Student: The target is an archaeal PqqD family protein: MNPSECFPTRSPVEWHTIGETGPHPQIVGITGKQVIIVIEKQTRGFEGMVSKLFRAPRKLKRPLDDLNSLFWELMDGSRDLKTITKIMDSTFHERIAPVSDRLSASLVKFLELNLVVLLESEFDNSWDISSNAD

The starting nanobody, numbered sequentially, is: QVQLQESGGGLVQAGGSLRLSCAASGTILSEYNTGWYRQAPGKERELVASINSFGSTKYADSVKGRFTISRDNAKNTVYLQMNSLKPEDTAVYYCAVLVRRPDSPYIYKRYWGQGTQVTVSS

This is the structural model for those sequences.
């Protein structure tokens, strides 16, 4: 199975958008804003106990740059990687050249962090991929 | 090698209850996303309920409050408790699991059971 024919799909993680709208295609659900991914930090031993006592949530924010923010929004499982690549190329032009290499590098990081999975077929809405309010 | 076997379907009067089971072999259901789907004659297969590796659940709007998905990890089995059944719930019910392919670290394939018929009489 060629990864370019797979459907990159966000895992059910917390995320939201901030800031002004940047370059983006006119597609439903695509805002062109900066994406912030929110990851719950694994805590162990005494440090985790102290955080619980103060009721402070142990969450890490992972802000994405404008290129990866649009890439993230496009990975809703409705389009294959080949289609995403064309959209990214037409939106950012020289800034993302060579587009295939740049997206492959970003995708590998998302996959390794379990933030995205590759599906053989279109996503069937079997988990929540939507943004949180903000 | 992944095999899913549904059971518990049958004929039931409207307002009745059924419990479907999906027993798995060749994979560990608690590590993946598992769901129940249904297909009525002439219609597309639709998601009914899902449960992920963390135990979080999702339901179709048409079944919220009536159906409950659950998992028994010791038995490697996923259940669908169906209460307050309506004639519109009549369908073949399938379980499916989204499992990482053995030849790729990142590509997931959905594996399906054979299905079990649920018929709700009015």
């Amino acid at each position: 199975m060629n990864p370019s024919e797979c459907f990159p799909t966000r895992s059910p993680v917390e995320w939201h958008t901030i800031g002004e709208t940047g370059p983006h295609p006119q597609i439903v659900g695509i805002t062109g804003k900066q994406v912030i991914i929110v990851i719950e930090k694994q805590t162990r031993g005494f440090e985790g106990m102290v955080s619980k006592l103060f009721r402070a949530p142990r969450k890490l924010k992972r802000p994405l740059d404008d290129l990866n923010s649009l890439f993230w929004e496009l990975m809703d499982g409705s389009r294959d990687l080949k289609t995403i690549t064309k959209i990214m190329d037409s939106t950012f032009h020289e800034r993302i050249a060579p587009v295939s290499d740049r997206l492959s590098a970003s995708l590998v990081k998302f996959l390794e962090l379990n933030l995205v999975v590759l599906l053989e077929s279109e996503f069937d809405n079997s988990w929540d991929i939507s943004s949180n309010a903000d | 090698q992944v095999q899913l076997q549904e059971s518990g379907g049958g004929l039931v009067q409207a307002g009745g209850s059924l419990r479907l089971s999906c027993a798995a072999s060749g994979t560990i259901l608690s590590e993946y996303n598992t769901g129940w789907y249904r297909q009525a004659p002439g219609k597309e297969r639709e998601l009914v309920a899902s449960i992920n590796s963390f135990g979080s659940t999702k339901y179709a709007d048409s079944v919220k409050g009536r159906f409950t998905i659950s998992r028994d990890n010791a038995k490697n089995t996923v259940y669908l408790q169906m209460n307050s059944l309506k004639p519109e719930d009549t369908a073949v019910y399938y379980c499916a699991v989204l499992v990482r392919r053995p030849d790729s670290p990142y590509i997931y394939k959905r594996y399906w059971g054979q299905g079990t018929q649920v018929t709700v009489s009015s």

Tutor: All structures and effects here come from computation, with none measured by experiment.

Student: I'm tempted to drop the nanobody variant S50D+L98V+R101Q. Would I miss a better binder?

Tutor: No, predicted binding declines sharply. At the start, S50 in CDR2 hydrogen-bonds to the backbone of target S126. In CDR3, L98 rests against target L119 and W127, and R101 forms a salt bridge with target E120. The variant has no reliable pose, so its contacts are unknown and no single substitution can be blamed.

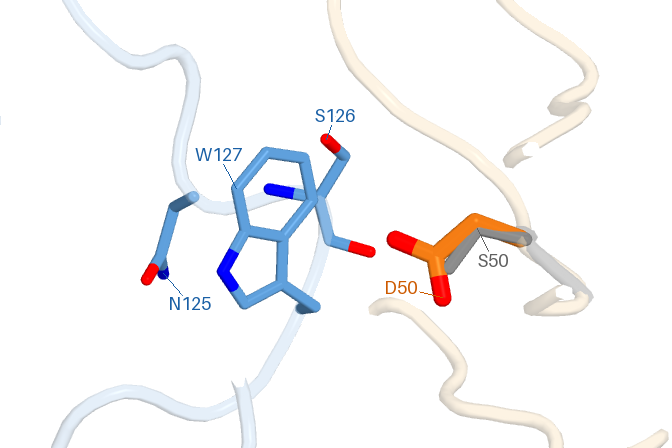
S50D laid onto the earlier pose near target N125, S126 and W127, with the old side chain gray, the new one orange and target residues blue. Dashes in these pictures mark polar contacts in a single prediction; the text follows the consensus of the predictions, so the two can differ.

Student: How does Y108I compare with the starting design?

Tutor: It falls far short in predicted affinity. Y108 in CDR3 lies against target V117, while its backbone hydrogen-bonds to the backbones of target L118 and E120. With isoleucine, no convincing complex emerges. Tyrosine's particular shape may help seat this stretch along the target's strand.

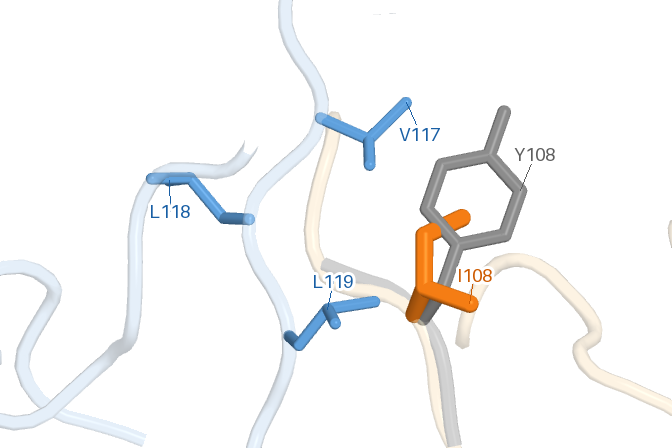
Y108I beside target V117, L118 and L119.

Student: What is the net effect of S56I+I107T+K109R?

Tutor: A predicted gain, making this the best design so far. In CDR3, K109 only touches target E120, whereas arginine adds a salt bridge. T107 keeps isoleucine's contacts with target L118 and E120 but gives up M1 and C6. Binder Y106 also gains contact with target E112, while CDR2 position 56 makes no lasting contact either way. The new charge pair is a plausible cause, though this step doesn't isolate it.

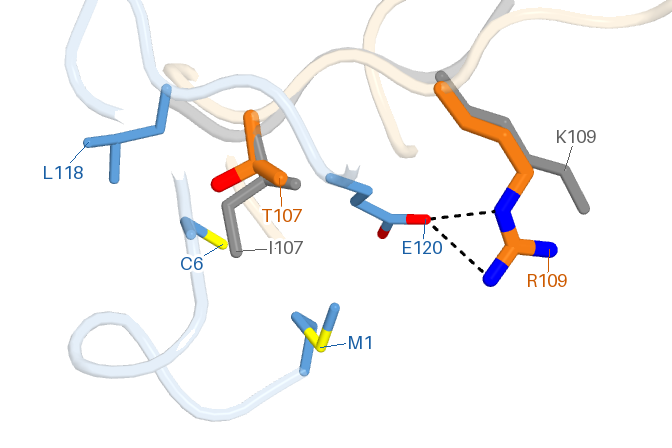
I107T and K109R with target M1, C6, L118 and E120.

Student: Would skipping T107L+Y108F+R109K cost me a better binder?

Tutor: No, modelled binding drops steeply, and the variant finds no dependable pose. These neighbouring CDR3 residues normally engage target V117, L118 and E120. The substitutions enlarge 107, remove the tyrosine hydroxyl and restore the lysine that lacked a salt bridge, but their effects can't be separated.

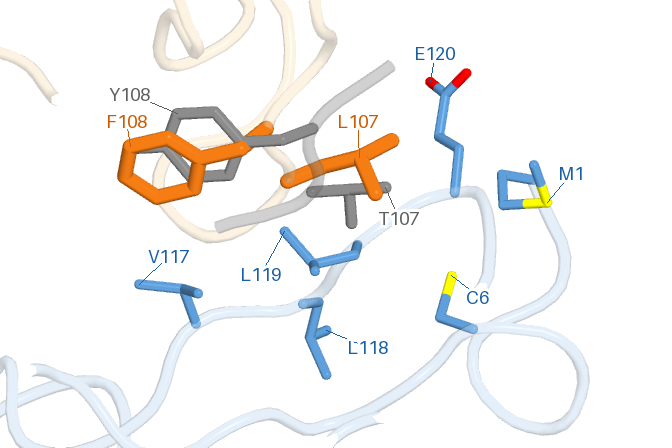
Y108F and T107L near target M1, C6 and V117 through E120.

Student: How does N33F measure up against the best design so far?

Tutor: Its predicted affinity is lower. N33 in CDR1 only grazes target S126 and W127, and phenylalanine packs against both. However, binder S50 loses its packing against target S126, and binder T107 loses target L118. The ring may make room for itself by shifting the rest of the interface.

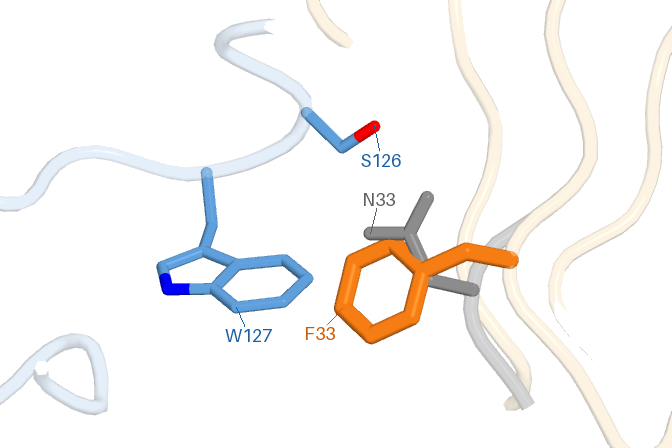
N33F beside target S126 and W127.

Student: What does K58N+R101H+R110E do to binding overall?

Tutor: It brings a large predicted loss, with no trustworthy pose. K58 in CDR2 hydrogen-bonds to the backbone of target N125 and touches W127. The CDR3 arginines R101 and R110 pair with target E120 and D124, respectively. Removing positive charges and adding a negative one probably suits this acidic surface poorly, although each substitution's share is unknown.

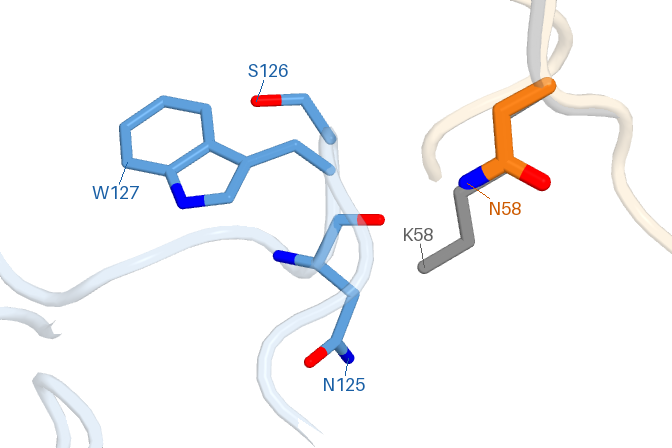
K58N laid onto the earlier pose near target N125, S126 and W127.

Student: I'm inclined to leave out N52L. Would I be passing up a better binder?

Tutor: Yes, keep it; it is predicted to bind better and becomes the best design so far. N52 in CDR2 has no consistent contact, whereas leucine settles against target W127. A nonpolar side chain suits the broad indole ring, and covering more of it likely explains the gain.

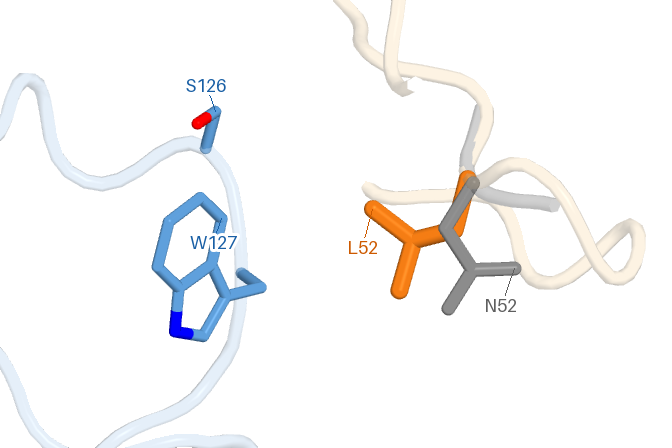
N52L near target S126 and W127.

Student: Where does S50I stand against that design?

Tutor: Far below it in computed affinity. Isoleucine still touches target S126 but has no hydroxyl to bond with its backbone. Binder L52 also loses target W127, and binder K58 loses its hydrogen bonds to target N125. A small polar residue here seems to let the neighbouring CDR2 contacts form.

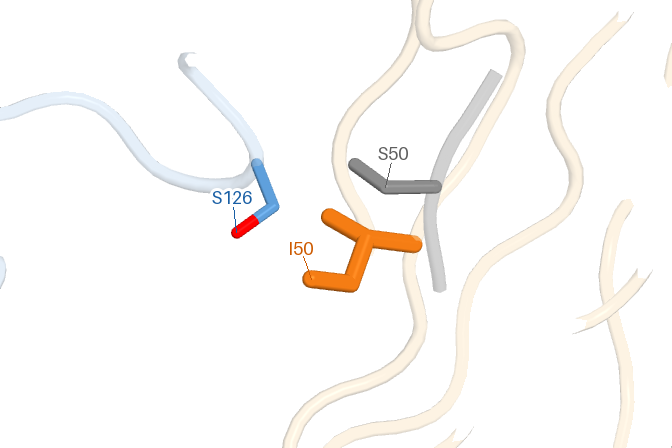
S50I beside target S126.

Student: On balance, what comes of R101Y?

Tutor: A net loss in predicted binding. Tyrosine still touches target E120, but offers a neutral hydrogen bond in place of arginine's salt bridge. Binder T107 loses contact with E120 too. This glutamate appears to prefer a charged partner.

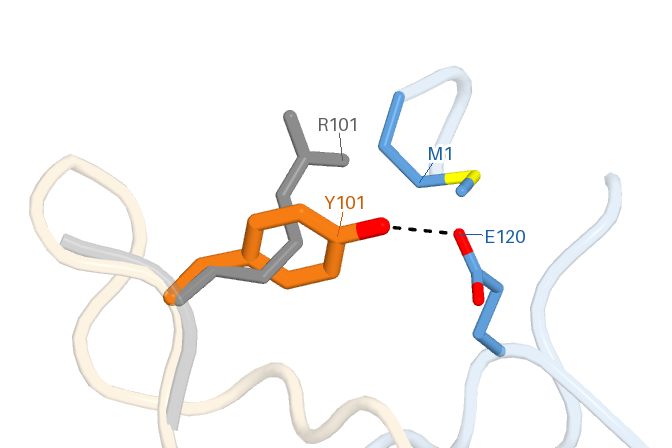
R101Y with target M1 and E120.

Student: If I set T107V aside, do I miss a better binder?

Tutor: No, it is expected to bind about the same, so threonine stays. The similarly sized valine keeps target L118 and E120 and adds C6, while binder R101 loses its packing against E120. Those changes may cancel, and threonine's hydroxyl looks dispensable.

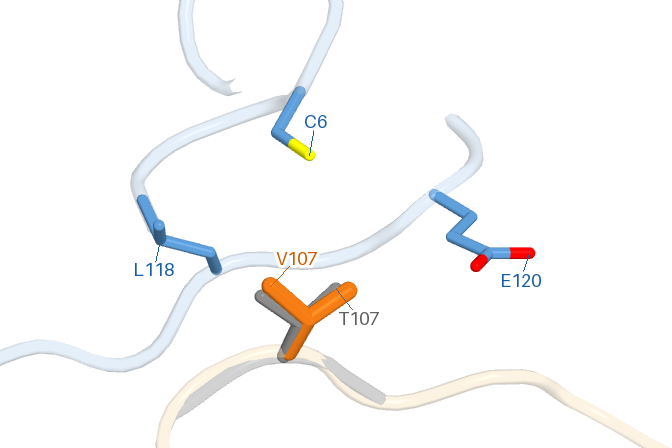
T107V with target C6, L118 and E120.

Student: How does R110A compare with the best design so far?

Tutor: It falls short in the predictions. R110 lies against target D124 and forms a salt bridge with it, while alanine merely brushes target S121. Binder K58 gains a hydrogen bond to the backbone of target W127, but apparently that can't replace the charge pair.

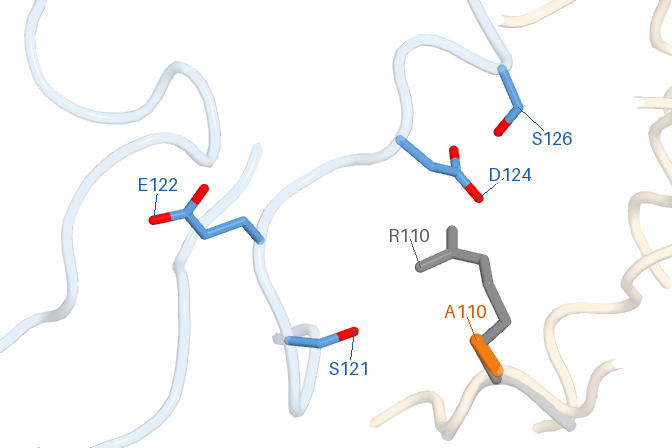
R110A near target S121, E122, D124 and S126.

Student: What is the overall effect of Y108W?

Tutor: A large loss in modelled binding. In the best design so far, Y108 also reaches target F46 and E47, hydrogen-bonding to E47. Tryptophan keeps V117 and the backbone pairing but loses both of those residues. Binder R101 and T107 also lose packing against target E120 and L118, respectively. Since isoleucine fares badly too, the site seems to need tyrosine's shape or hydroxyl more than nonpolar bulk.

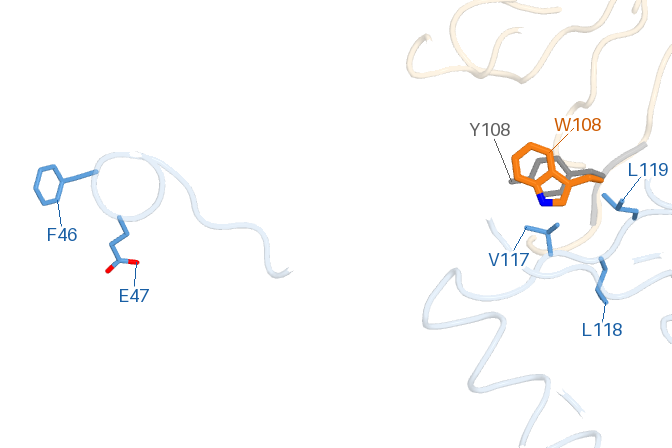
Y108W with target F46, E47 and V117 through L119.

Student: I'm thinking of dropping N33S+K58I+Y108H. Would a better binder go with it?

Tutor: No, predicted binding falls heavily, and no credible pose remains. Beforehand, binder N33 touches target F46, K58 engages target N125 and W127, and Y108 lies along the target's strand. Isoleucine can't make lysine's hydrogen bonds, and histidine is shorter than tyrosine, but the cause can't be pinned on one substitution.

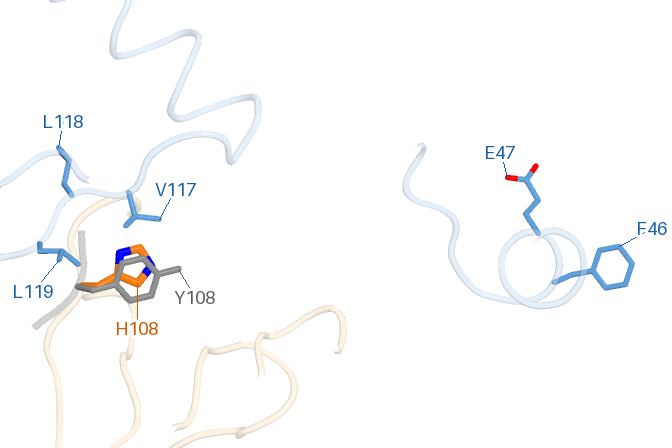
Y108H near target F46, E47 and V117 through L119.

Student: And how does K58W compare in affinity?

Tutor: It is predicted to be much weaker, with no reliable placement on the target. Lysine's flexible chain lies against target W127 while it hydrogen-bonds to N125. A bulky, neutral ring probably can't do both jobs. The earlier variants replacing K58 also fare poorly, though they carry other substitutions.

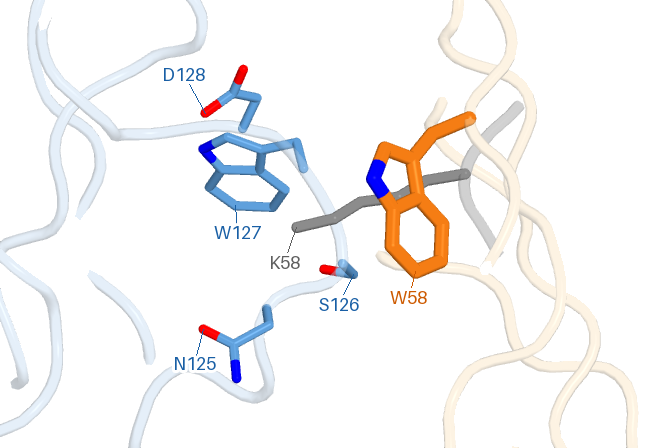
K58W near target N125 through D128.

Student: What is the net result of F54T?

Tutor: A gain in predicted binding, so it becomes the best design so far. F54 in CDR2 only skims target F46 and G48, and threonine makes no persistent contact. The contacts don't explain the improvement.

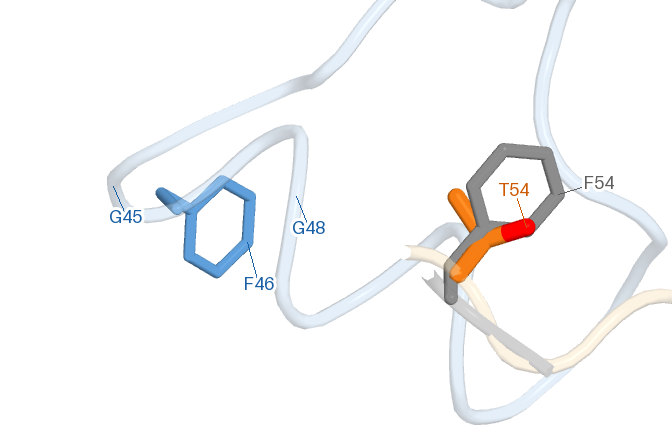
F54T near target G45, F46 and G48.

Student: Would discarding L98D+Y106W+R109N mean losing a better binder?

Tutor: No, computed binding declines greatly, and the pose becomes uncertain. Binder L98 normally covers target L119 and W127. Y106 meets the target's helix at L111 and E112 and pairs with the backbone of L118, while R109 pairs with target E120. Added charge, added bulk and a lost salt bridge could each contribute.

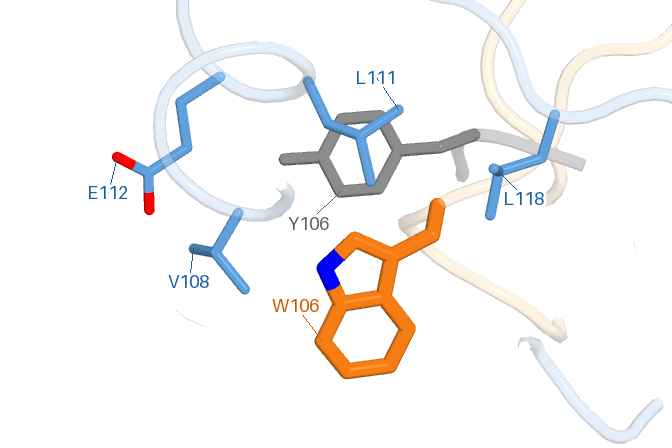
Y106W near target V108, L111, E112 and L118.

Student: How does L98D alone compare with the best design so far?

Tutor: It falls short in predicted affinity, though by less than the combination. Aspartate loses target L119 and hardly reaches W127, probably because a short, charged side chain suits that nonpolar patch poorly. Binder R101 also loses its packing against target E120, and binder R110 loses a hydrogen bond to target S121.

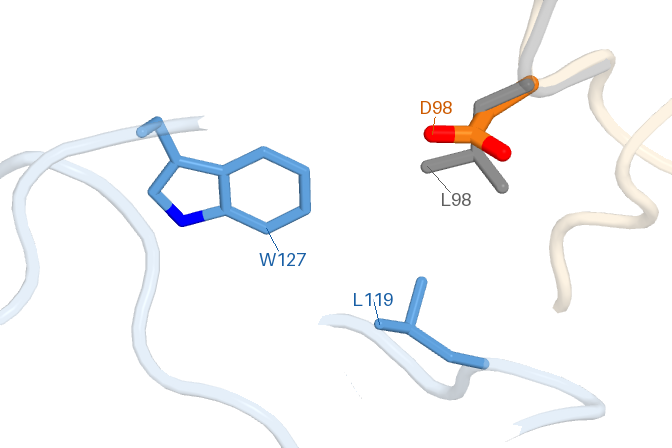
L98D beside target L119 and W127.

Student: Which design comes out best overall?

Tutor: The one carrying N52L+F54T+S56I+I107T+K109R. It is predicted to bind far better than the start, and its interface is modelled with confidence.

Its sequence is: QVQLQESGGGLVQAGGSLRLSCAASGTILSEYNTGWYRQAPGKERELVASILSTGITKYADSVKGRFTISRDNAKNTVYLQMNSLKPEDTAVYYCAVLVRRPDSPYTYRRYWGQGTQVTVSS

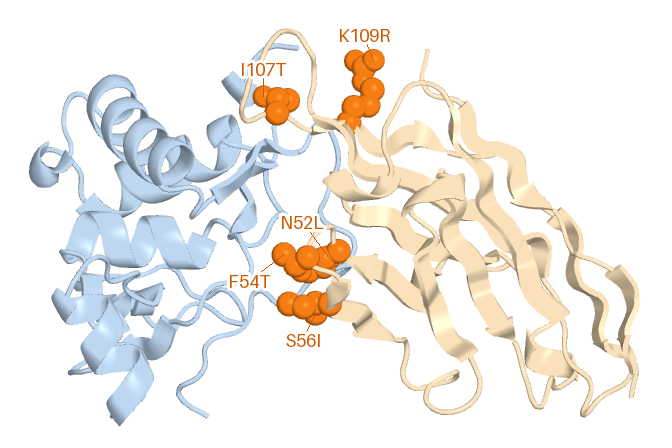
The final complex, with the target pale blue, the binder pale orange and side chains that differ from the start as orange spheres.

Student: So what does this target want from a binder?

Tutor: The predictions favor a CDR3 that pairs backbone to backbone with target L118 and E120, using binder Y106 and Y108. Tyrosine is preferred at 108 over both isoleucine and tryptophan, although its contacts with target F46 and E47 are absent from the final model. Between the tyrosines, threonine and valine serve about equally.

They also favor positive charge facing the acidic loop, with binder R101 and R109 at target E120 and binder R110 at target D124. Single substitutions support the arginines at 101 and 110, while R109's advantage appears only in combination.

Around target W127, the favored binder residues are leucines at 52 and 98, a small hydrogen-bonding serine at 50 and lysine at 58. Framework Y37 and L47 touch target D124 and S126, respectively, but remain untested. At binder position 54, threonine is preferred to phenylalanine for unclear reasons.

The models argue against removing the salt bridges, putting an acid at 98, or adding bulk at 33, 50 or 58. A new contact seems most useful when it leaves the existing ones in place.